Target, a bacterial glucosamine-6-phosphate deaminase: MLNFTLTDNYAEMSTLAAKRVAQALERKPDLVMALPTGGTPIGLLQEMSRMARDNEADFSRAYSFNIDEYIPLTKDDPQSYYWFLENYFYQHANLPVENRFVPDVLAADLAVECARYERMIQDHGNFDLAVLGIGHDGHIGFNEPHSTHSPVCHVIDLNDETIEANARFFERREDVPRQAITLGMGTILKSKEIVLIANGESKAHVMKQLYECTAIDPLFPASFLLLHPDVTIICDREAASLIPSLR

Starting nanobody: QVQLQESGGGLVQAGGSLRLSCTASGRTDSIVAMGWFRQAPGKDREFVAAIFIASGYTDNAGSVKGRFTISRDNAKNTVYLQMNSLKPEDTAVYYCAADEGPLYGHSGDDIYWGQGTQVTVSS

This is the structural model for those sequences.
């Protein structure tokens, strides 16, 4: 069941999402979580970091799993999703290095690595809390519109539009990632609780589509969230601007 | 909902210097990276330099390495492009860009562009 929560702006969305993480952490100090990357979660991650610095949240026993990562970007690459989480959250919180998980994108056999990552998640009891972003086309992680979807961690070939968008930040085209590892929607749906965050007018259409969604459609991957009993969608006024009933 | 304002362009003799600035306003809390691109007459827009907001990591196009330096004012959403040892081939409209996606955006992630500022290098 999708529960929409409207906030007035990006800062309120971020603060509310951080409070949800802190509440989950209070109930379970060894919280197992999946965290998002990108522009939308910056405020969330910064508020979590502030809570850690101010001793309002104690992440010393928590676990964090990347939802996805670009192949071949490693933990030390400034363009990797792991490095993003390190710079906005991990280095500002007391979450132990050994509790920070990302797929090994340089593994000799990536199918074996994906299976290993799935087993590691399962061995930690699956996620207590998954915090998600959403793409304008409804994608979650790298689970993009497609007629079929892997339910588990898998390698995905990036589409040409994504590669071209990324290429403008590279001098050499051979340095642009062409593949990624992503958790499948099945693994994400095993979470006890899901929080999805969305901000800005660029998300208004996808938020309206999700709000009106009544059927699972593999060409709209966020529709898989209809299968989950505990999904909270936190959005700001701009992202909700095309949904009159939330006003 | 991000607005970018560039300044600092103009006419300069070869070997001279210019400093461009770009200030982001509006919904800037989710900007991951900012950068500079340029477009010479009859050419495609090309990458010049970028800076990552969290780390301060910078990258420069090979054609400008050692001559151009990108930097950021930590207290403001302003990036600078210091252009030294300018050459006639640096003549172009320079555009500021801001990226809200994880540096490598998915389809449909927002990139915002400024209006551009003309840099002309005379021989």
């Amino acid at each position: 069941m999708l529960n929409f929560t409207l906030t007035d702006n990006y800062a309120e969305m971020s603060t509310l999402a951080a409070k949800r993480v802190a509440q989950a952490l209070e109930r379970k100090p060894d919280l197992v979580m999946a965290l998002p990357t990108g522009g939308t979660p910056i405020g969330l991650l910064q508020e979590m970091s502030r809570m850690a610095r101010d001793n309002e949240a104690d992440f010393s026993r928590a676990y964090s799993f990347n939802i996805d990562e670009y192949i071949p970007l490693t933990k030390d690459d400034p363009q990797s999703y792991y490095w993003f989480l390190e710079n906005y959250f991990y280095q500002h919180a007391n979450l132990p290095v050994e509790n920070r998980f990302v797929p090994d994108v340089l593994a000799a056999d990536l199918a074996v690595e994906c299976a290993r990552y799935e087993r590691m998640i399962q061995d930690h009891g699956n996620f207590d809390l998954a915090v998600l972003g959403i793409g304008h086309d409804g994608h979650i992680g790298f689970n993009e519109p497609h007629s079929t979807h892997s339910p588990v961690c898998h390698v995905i070939d990036l589409n040409d539009e994504t590669i071209e968008a990324n290429a403008r930040f590279f001098e050499r085209r051979e340095d642009v990632p062409r593949q990624a590892i992503t958790l499948g929607m099945g693994t994400i749906l095993k979470s006890k609780e899901i929080v999805l965050i969305a901000n800005g007018e660029s998300k208004a259409h996808v938020m309206k589509q999700l709000y009106e969604c009544t059927a699972i459609d593999p060409l709209f991957p966020a529709s898989f969230l209809l299968l989950h009993p505990d999904v909270t969608i936190i959005c700001d006024r701009e992202a909700a601007s095309l949904i009159p009933s939330l006003r | 909902q991000v607005q970018l304002q560039e300044s600092g362009g103009g006419l300069v003799q070869a070997g001279g210097s210019l400093r461009l600035s770009c200030t982001a306003s509006g919904r800037t809390d989710s900007i991951v990276a900012m950068g500079w691109f340029r477009q010479a007459p009859g050419k495609d827009r090309e990458f010049v330099a970028a800076i990552f907001i969290a780390s301060g990591y910078t990258d420069n196009a090979g054609s400008v390495k050692g001559r151009f330096t990108i930097s950021r004012d930590n207290a403001k959403n302003t990036v600078y492009l210091q252009m030294n040892s300018l050459k006639p081939e640096d003549t172009a409209v320079y555009y500021c860009a801001a990226d809200e996606g994880p540096l490598y955006g998915h389809s449909g992630d927002d990139i915002y562009w400024g209006q551009g500022t003309q840099v002309t290098v005379s021989s």

Numbering runs sequentially along each chain, not by an antibody scheme. Every structure and binding outcome here was predicted in silico; none was measured.

The site consisted mostly of helices and loops. The binder's CDR1 lay against target Y10, G39 and E238, and CDR2 against P78, Q79, W83 and Y88. CDR3 reached target G38, Y70, H139, S202 and the stretch from N166 to F169, with framework residues adding contacts nearby.

Each candidate was built on the reference, meaning the best design so far, and its mutations were carried forward only if it became the new reference.

## Candidate 1: G105->E and I111->L

Next to the reference, the G105->E, I111->L variant was predicted to bind far worse. In CDR3, G105 had grazed target Y70, T162, A165 and N166, while I111 had packed against R168. The variant could not be placed reliably on the target. Glutamate may have crowded the space around the glycine, but the mutations were not tested separately.

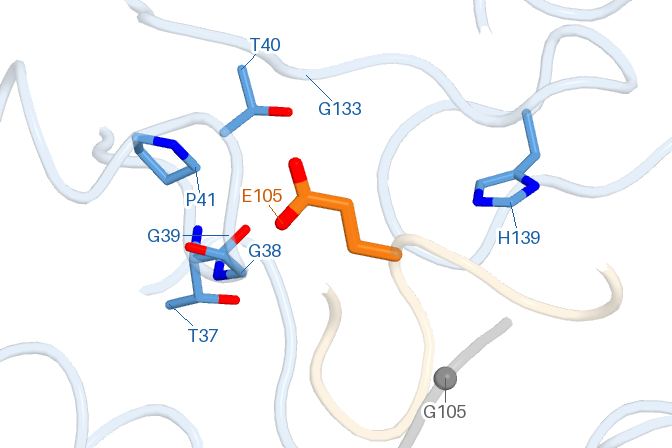
G105->E overlaid on the earlier pose near target G38, G39 and H139, with the old side chain gray, the new one orange and target residues blue. Dashes in these pictures mark polar contacts in a single prediction; a bond that most other predictions lack is treated as absent in the text.

## Candidate 2: A54->V

Carrying A54->V, the nanobody was predicted to bind about as well as the reference. Valine at this CDR2 position rested on target Y88, as alanine had, and binder F52 picked up target P78. There seemed to be room for extra bulk, but little reward for it.

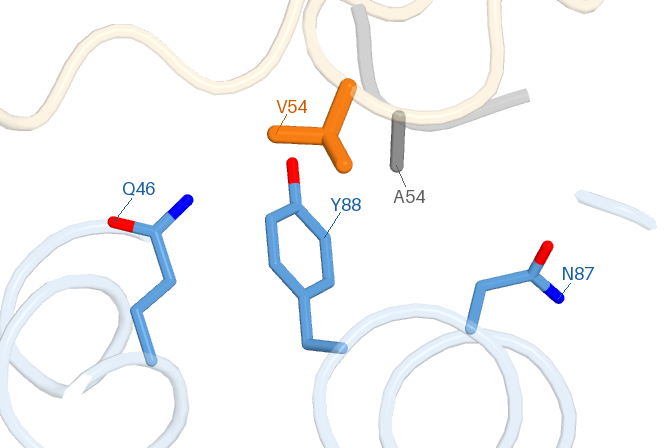
A54->V with target Q46, N87 and Y88.

## Candidate 3: G101->Y

Taken alone, G101->Y was expected to weaken binding. The CDR3 glycine had only brushed target G38 and G39, and with tyrosine no dependable pose emerged. A large ring may have been hard to accommodate so close to the target's backbone.

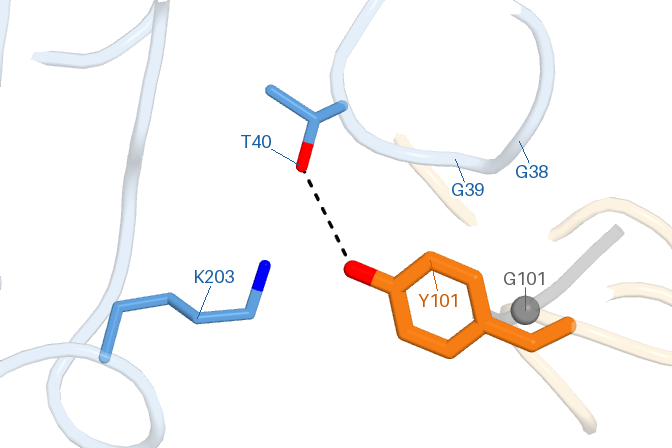
G101->Y with target G38, G39 and T40.

## Candidate 4: D29->E

Engineered into the reference, D29->E tightened predicted binding, and this candidate became the new reference. Both residues packed against target Y10 from CDR1. Glutamate keeps the charge and adds a methylene, which may have sat better on the ring, although no new contact explained the gain.

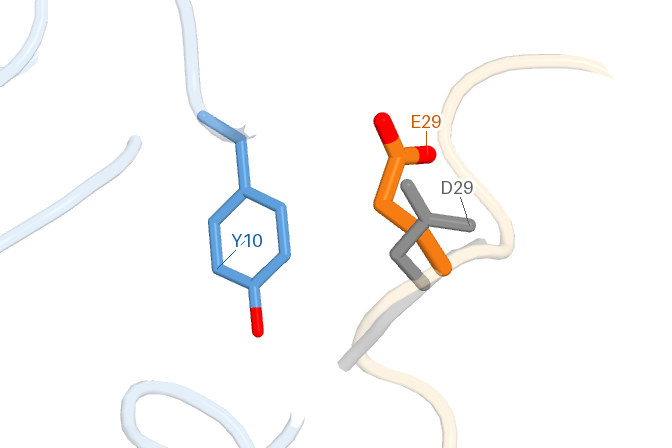
D29->E with target Y10.

## Candidate 5: F52->Y

The F52->Y variant's modelled grip was about the same as before. Either ring at this CDR2 position made only glancing contact with target P78 and Q79, and the added hydroxyl apparently found no partner.

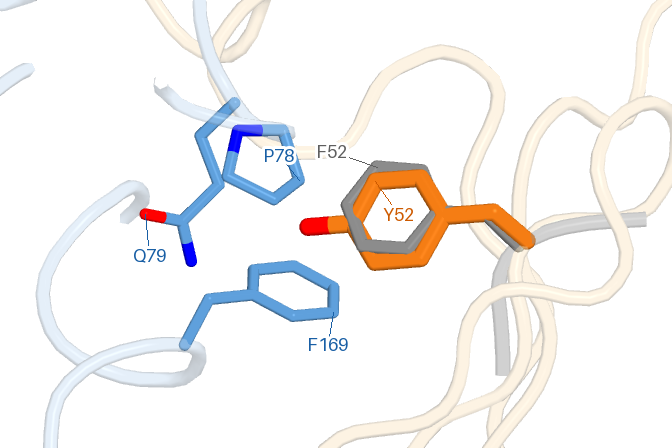
F52->Y with target P78, Q79 and F169.

## Candidate 6: V32->R and I111->D

For V32->R with I111->D, the prediction was a large loss of affinity. V32 in CDR1 had lightly touched a mostly nonpolar patch of target G38, G39, I42, F84 and Y88, and I111 had leaned on R168. The variant had no trustworthy pose. A long, charged arginine plausibly suited that patch poorly, though losing I111 could also have been responsible.

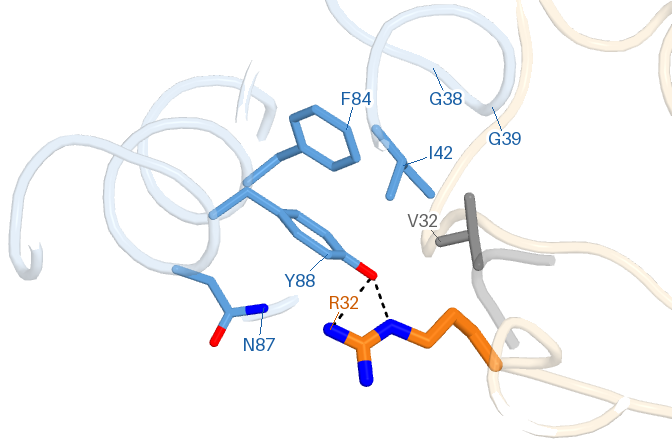
V32->R with target I42, F84 and Y88.

## Candidate 7: S30->I

Compared with the reference, the S30->I variant was predicted to bind far better, and it took over as the reference. Like serine, isoleucine in CDR1 packed against target Y10 and G39, but it offered more nonpolar surface. Elsewhere, binder Q1 and R27 gained hydrogen bonds to target S202 and N199 respectively, and framework F47 met target F169. A snugger fit here may have settled the wider interface.

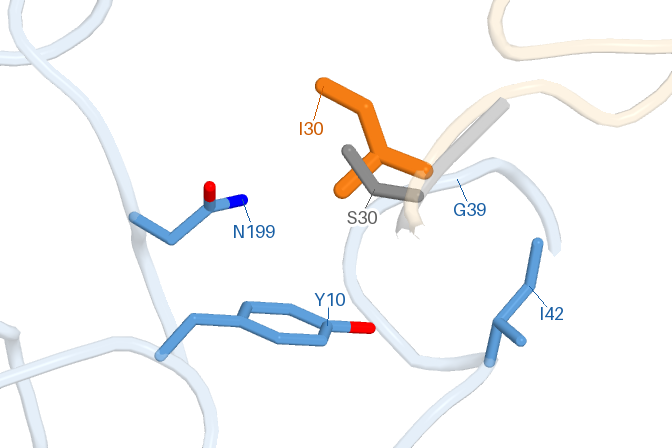
S30->I with target Y10, G39 and I42.

## Candidate 8: Y57->K

With Y57->K, the nanobody was expected to be a much weaker binder. The CDR2 tyrosine had packed against target P78 and W83, whereas lysine merely skimmed D76 and W83. Binder Q1 also lost its bond to target S202. Proline and tryptophan pair well with a flat ring, which a flexible, charged chain probably could not replace.

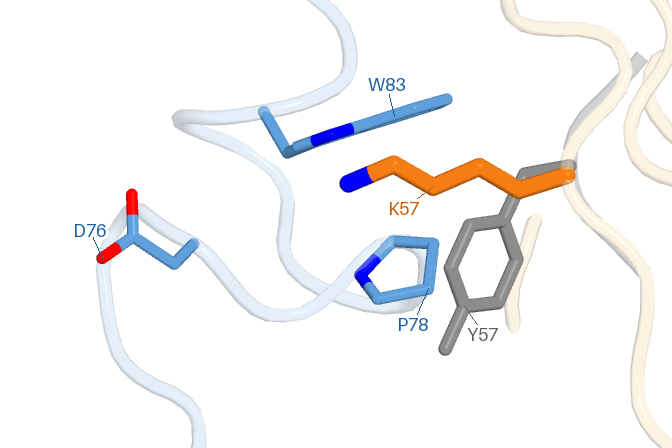
Y57->K with target D76, P78 and W83.

## Candidate 9: Y104->F

On its own, Y104->F left predicted binding about level with the reference. The CDR3 tyrosine had lain among target Y70, L73, Q79, N166, F170 and P177, while phenylalanine packed against F169 instead. That so large a change mattered so little suggested the loop had more than one workable arrangement.

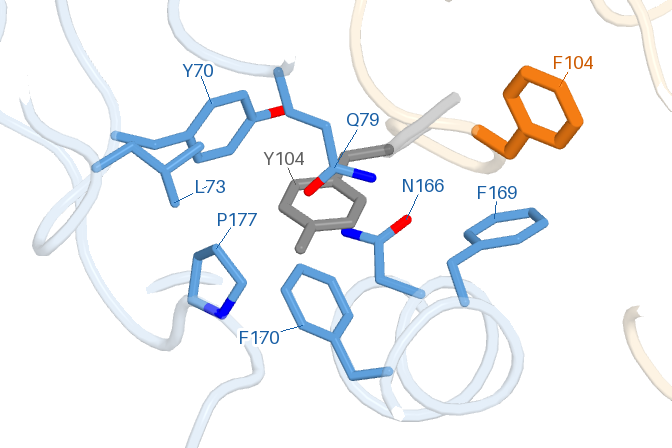
Y104->F with target Y70, N166, F169 and F170.

## Candidate 10: H106->S

Introduced into the reference, H106->S roughly preserved computed binding. The CDR3 histidine had hydrogen-bonded to target H139 and E144 and packed against H139 and F142. Serine bonded to D68, used its backbone to bond to Y81 and H139, and touched G141 and F142. Neighboring binder residues lost their hold on target Y70 but gained other contacts, so the exchanges apparently balanced.

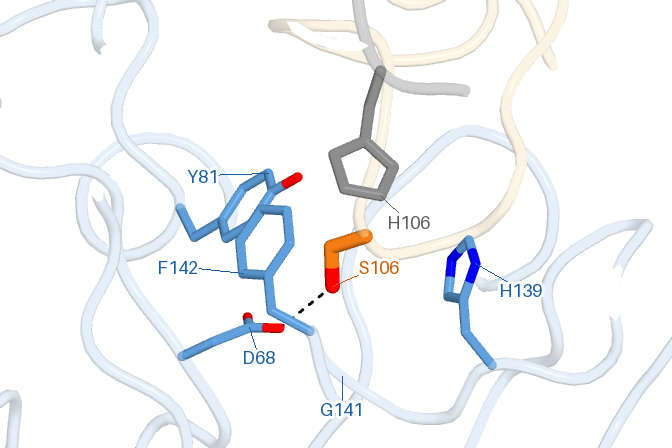
H106->S with target D68, Y81 and H139, the old binder overlaid on the new pose.

## Candidate 11: F52->L

The F52->L variant's predicted hold was neither tighter nor looser. In this reference, F52 packed against target P78, Q79 and W83, and leucine kept only P78. Together with the tyrosine result, this suggested that position 52 accepted varied hydrophobic side chains.

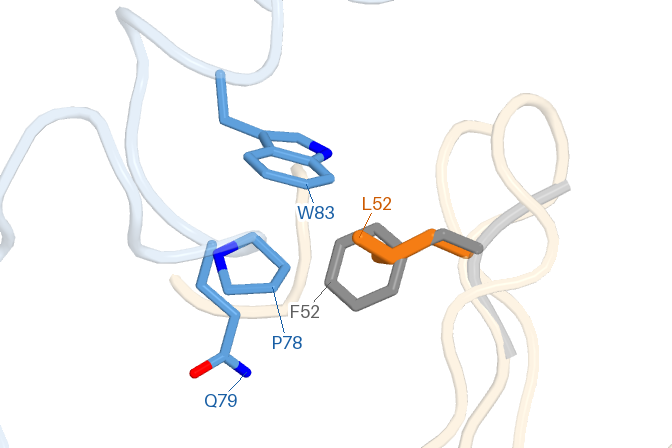
F52->L with target P78, Q79 and W83.

## Candidate 12: I30->L

For I30->L, the computed outcome was a steep drop in affinity. Leucine still touched target Y10 and G39, but the contacts of binder Q1, R27 and F47 that had arrived with isoleucine disappeared. The two residues are isomers, so shape probably mattered more than hydrophobicity alone: isoleucine branches next to the backbone, leucine one carbon further out.

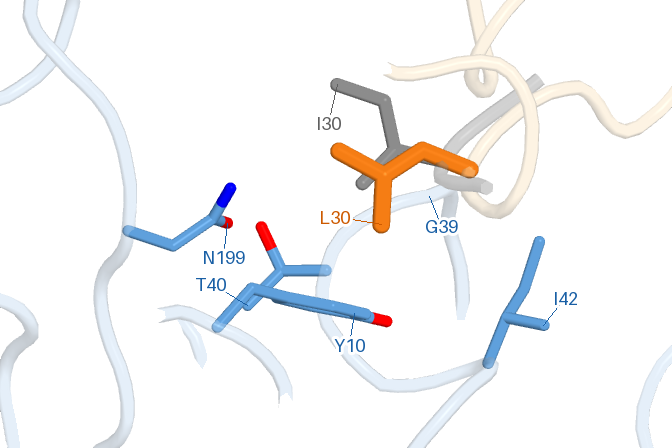
I30->L with target Y10, G39 and I42.

## Candidate 13: Y104->H

Beside the reference, the Y104->H variant was predicted to bind about equally well. Histidine gave up tyrosine's broad packing and made a backbone hydrogen bond to target N166. Binder G105 lost its bond to target Y70, while binder W113 reached R168. Again, the interface seemed able to rearrange around a different ring.

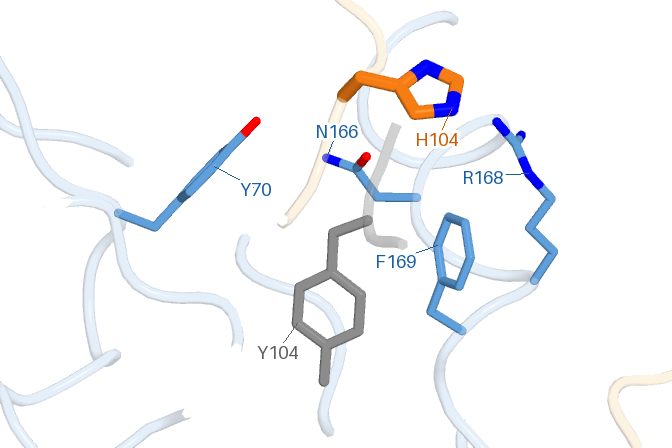
Y104->H with target Y70, N166 and F169, the old binder overlaid on the new pose.

## Candidate 14: L103->I and H106->W

Carrying L103->I and H106->W in CDR3, the nanobody was predicted to be a weaker binder. Position 103 moved from target F169 to Q79. Tryptophan packed against F169, abandoning histidine's hydrogen bonds to H139 and E144, and binder G105 lost its bond to target Y70. Unlike serine, tryptophan made no replacement bonds, which may have contributed, but neither mutation was isolated.

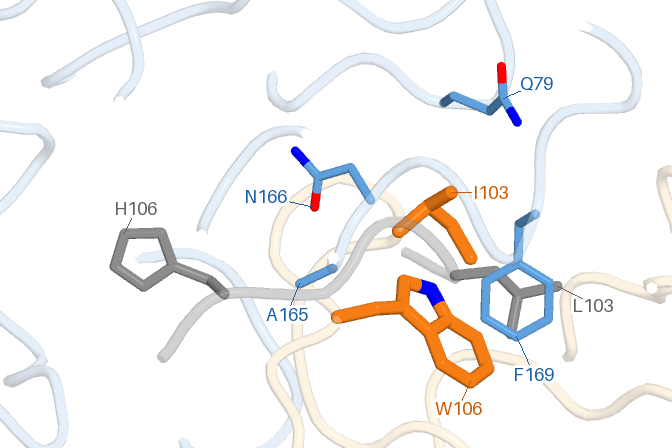
H106->W and L103->I with target Q79, N166 and F169, the old binder overlaid on the new pose.

## Candidate 15: R27->D and I30->P

Taken together, R27->D and I30->P were expected to make binding far less tight. R27 in CDR1 had formed salt bridges with target D236 and E238 and a hydrogen bond with N199. Aspartate instead put a negative charge beside those acids. Proline still touched Y10 and G39. Repulsion was a likely factor, but position 30 was already sensitive to shape, so either mutation could have dominated.

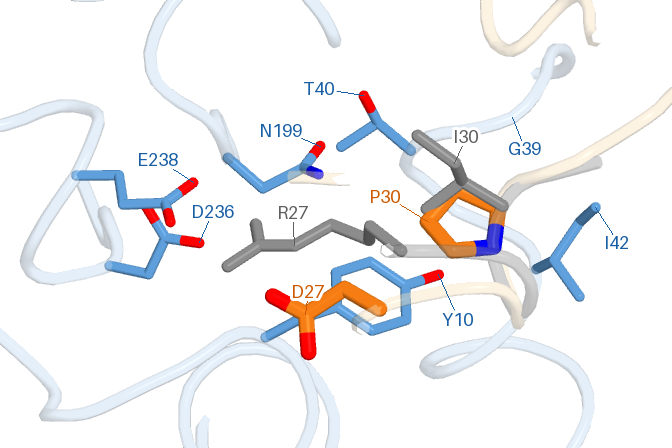
I30->P and R27->D with target Y10, G39, D236 and E238.

## Candidate 16: G101->D and G108->R

Built into the reference, G101->D and G108->R strengthened predicted binding, making this the new reference. Neither CDR3 glycine had held a steady contact. D101 now packed against and hydrogen-bonded to target Y81, and R108 formed a salt bridge with E161. Binder P102 gained target F84, and L103 traded F169 for F170 and P177, while Y104 released Y70 and P177.

Position 101 could therefore accept a side chain, perhaps because aspartate is smaller and more polar than tyrosine. The gain could be credited only to the pair.

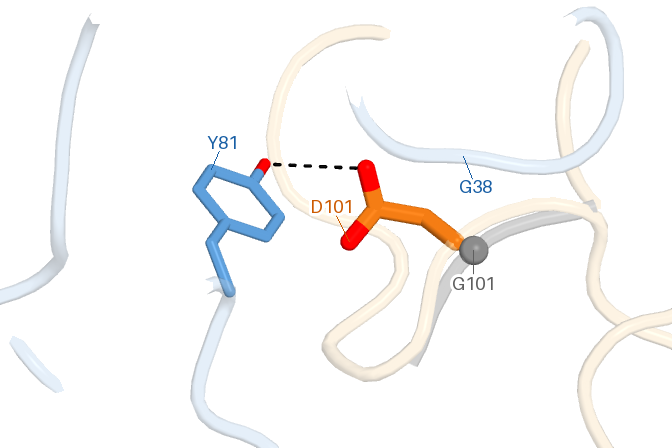
G101->D with target G38 and Y81.

## Candidate 17: D99->E

The D99->E variant's modelled grip was far looser than before. D99 in CDR3 had no lasting target contact in this reference, whereas glutamate formed a salt bridge with R168 and packed against F169. However, binder R27 lost its bond to target N199, and L103 displaced Y104 on F169. The longer side chain may have shifted the loop unfavorably, though these contacts did not clearly explain so large a loss.

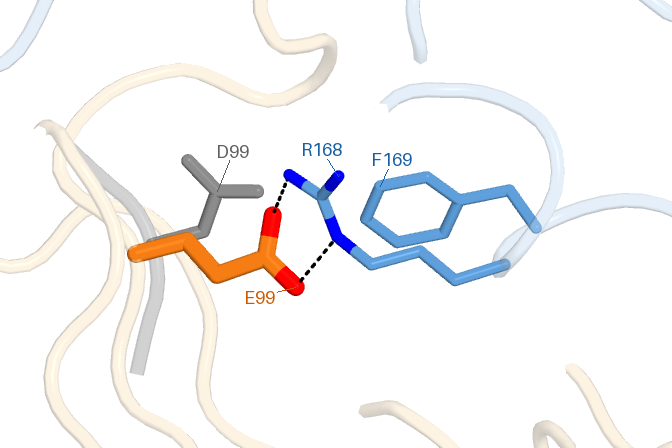
D99->E with target R168 and F169.

## The resulting design

The best design was candidate 16, which carried D29->E, S30->I, G101->D and G108->R. It had a confidently modelled interface and was predicted to bind far better than the starting nanobody.

Final sequence: QVQLQESGGGLVQAGGSLRLSCTASGRTEIIVAMGWFRQAPGKDREFVAAIFIASGYTDNAGSVKGRFTISRDNAKNTVYLQMNSLKPEDTAVYYCAADEDPLYGHSRDDIYWGQGTQVTVSS

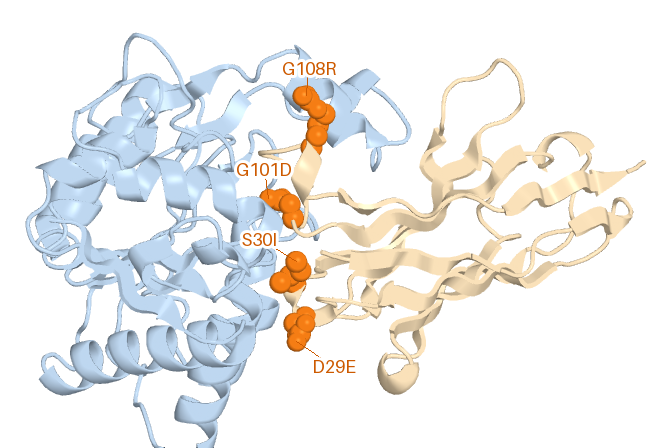
The final complex, with the target pale blue, the binder pale orange and side chains that differ from the start shown as orange spheres.

The predictions favor isoleucine at binder position 30 against target Y10 and G39, glutamate beside it at 29, and tyrosine at 57 on target P78. With support only from paired mutations, they also favor arginine at 27 facing target D236 and E238, and the combination of aspartate at 101 near Y81 with arginine at 108 near E161. Binder positions 52, 54, 104 and 106 appear more forgiving, having accepted a different hydrophobic residue at 52, valine at 54, other rings at 104 and serine at 106.

The changes to avoid are leucine at 30, lysine at 57, tyrosine at 101 and glutamate at 99. Charged residues at 32 or 105, aspartate at 27, proline at 30, isoleucine at 103, tryptophan at 106 and replacements for I111 remain suspect, since each appeared only in a disfavored pair. Overall, the predictions favor closely fitted nonpolar shapes and complementary charges that leave the rest of the interface well seated.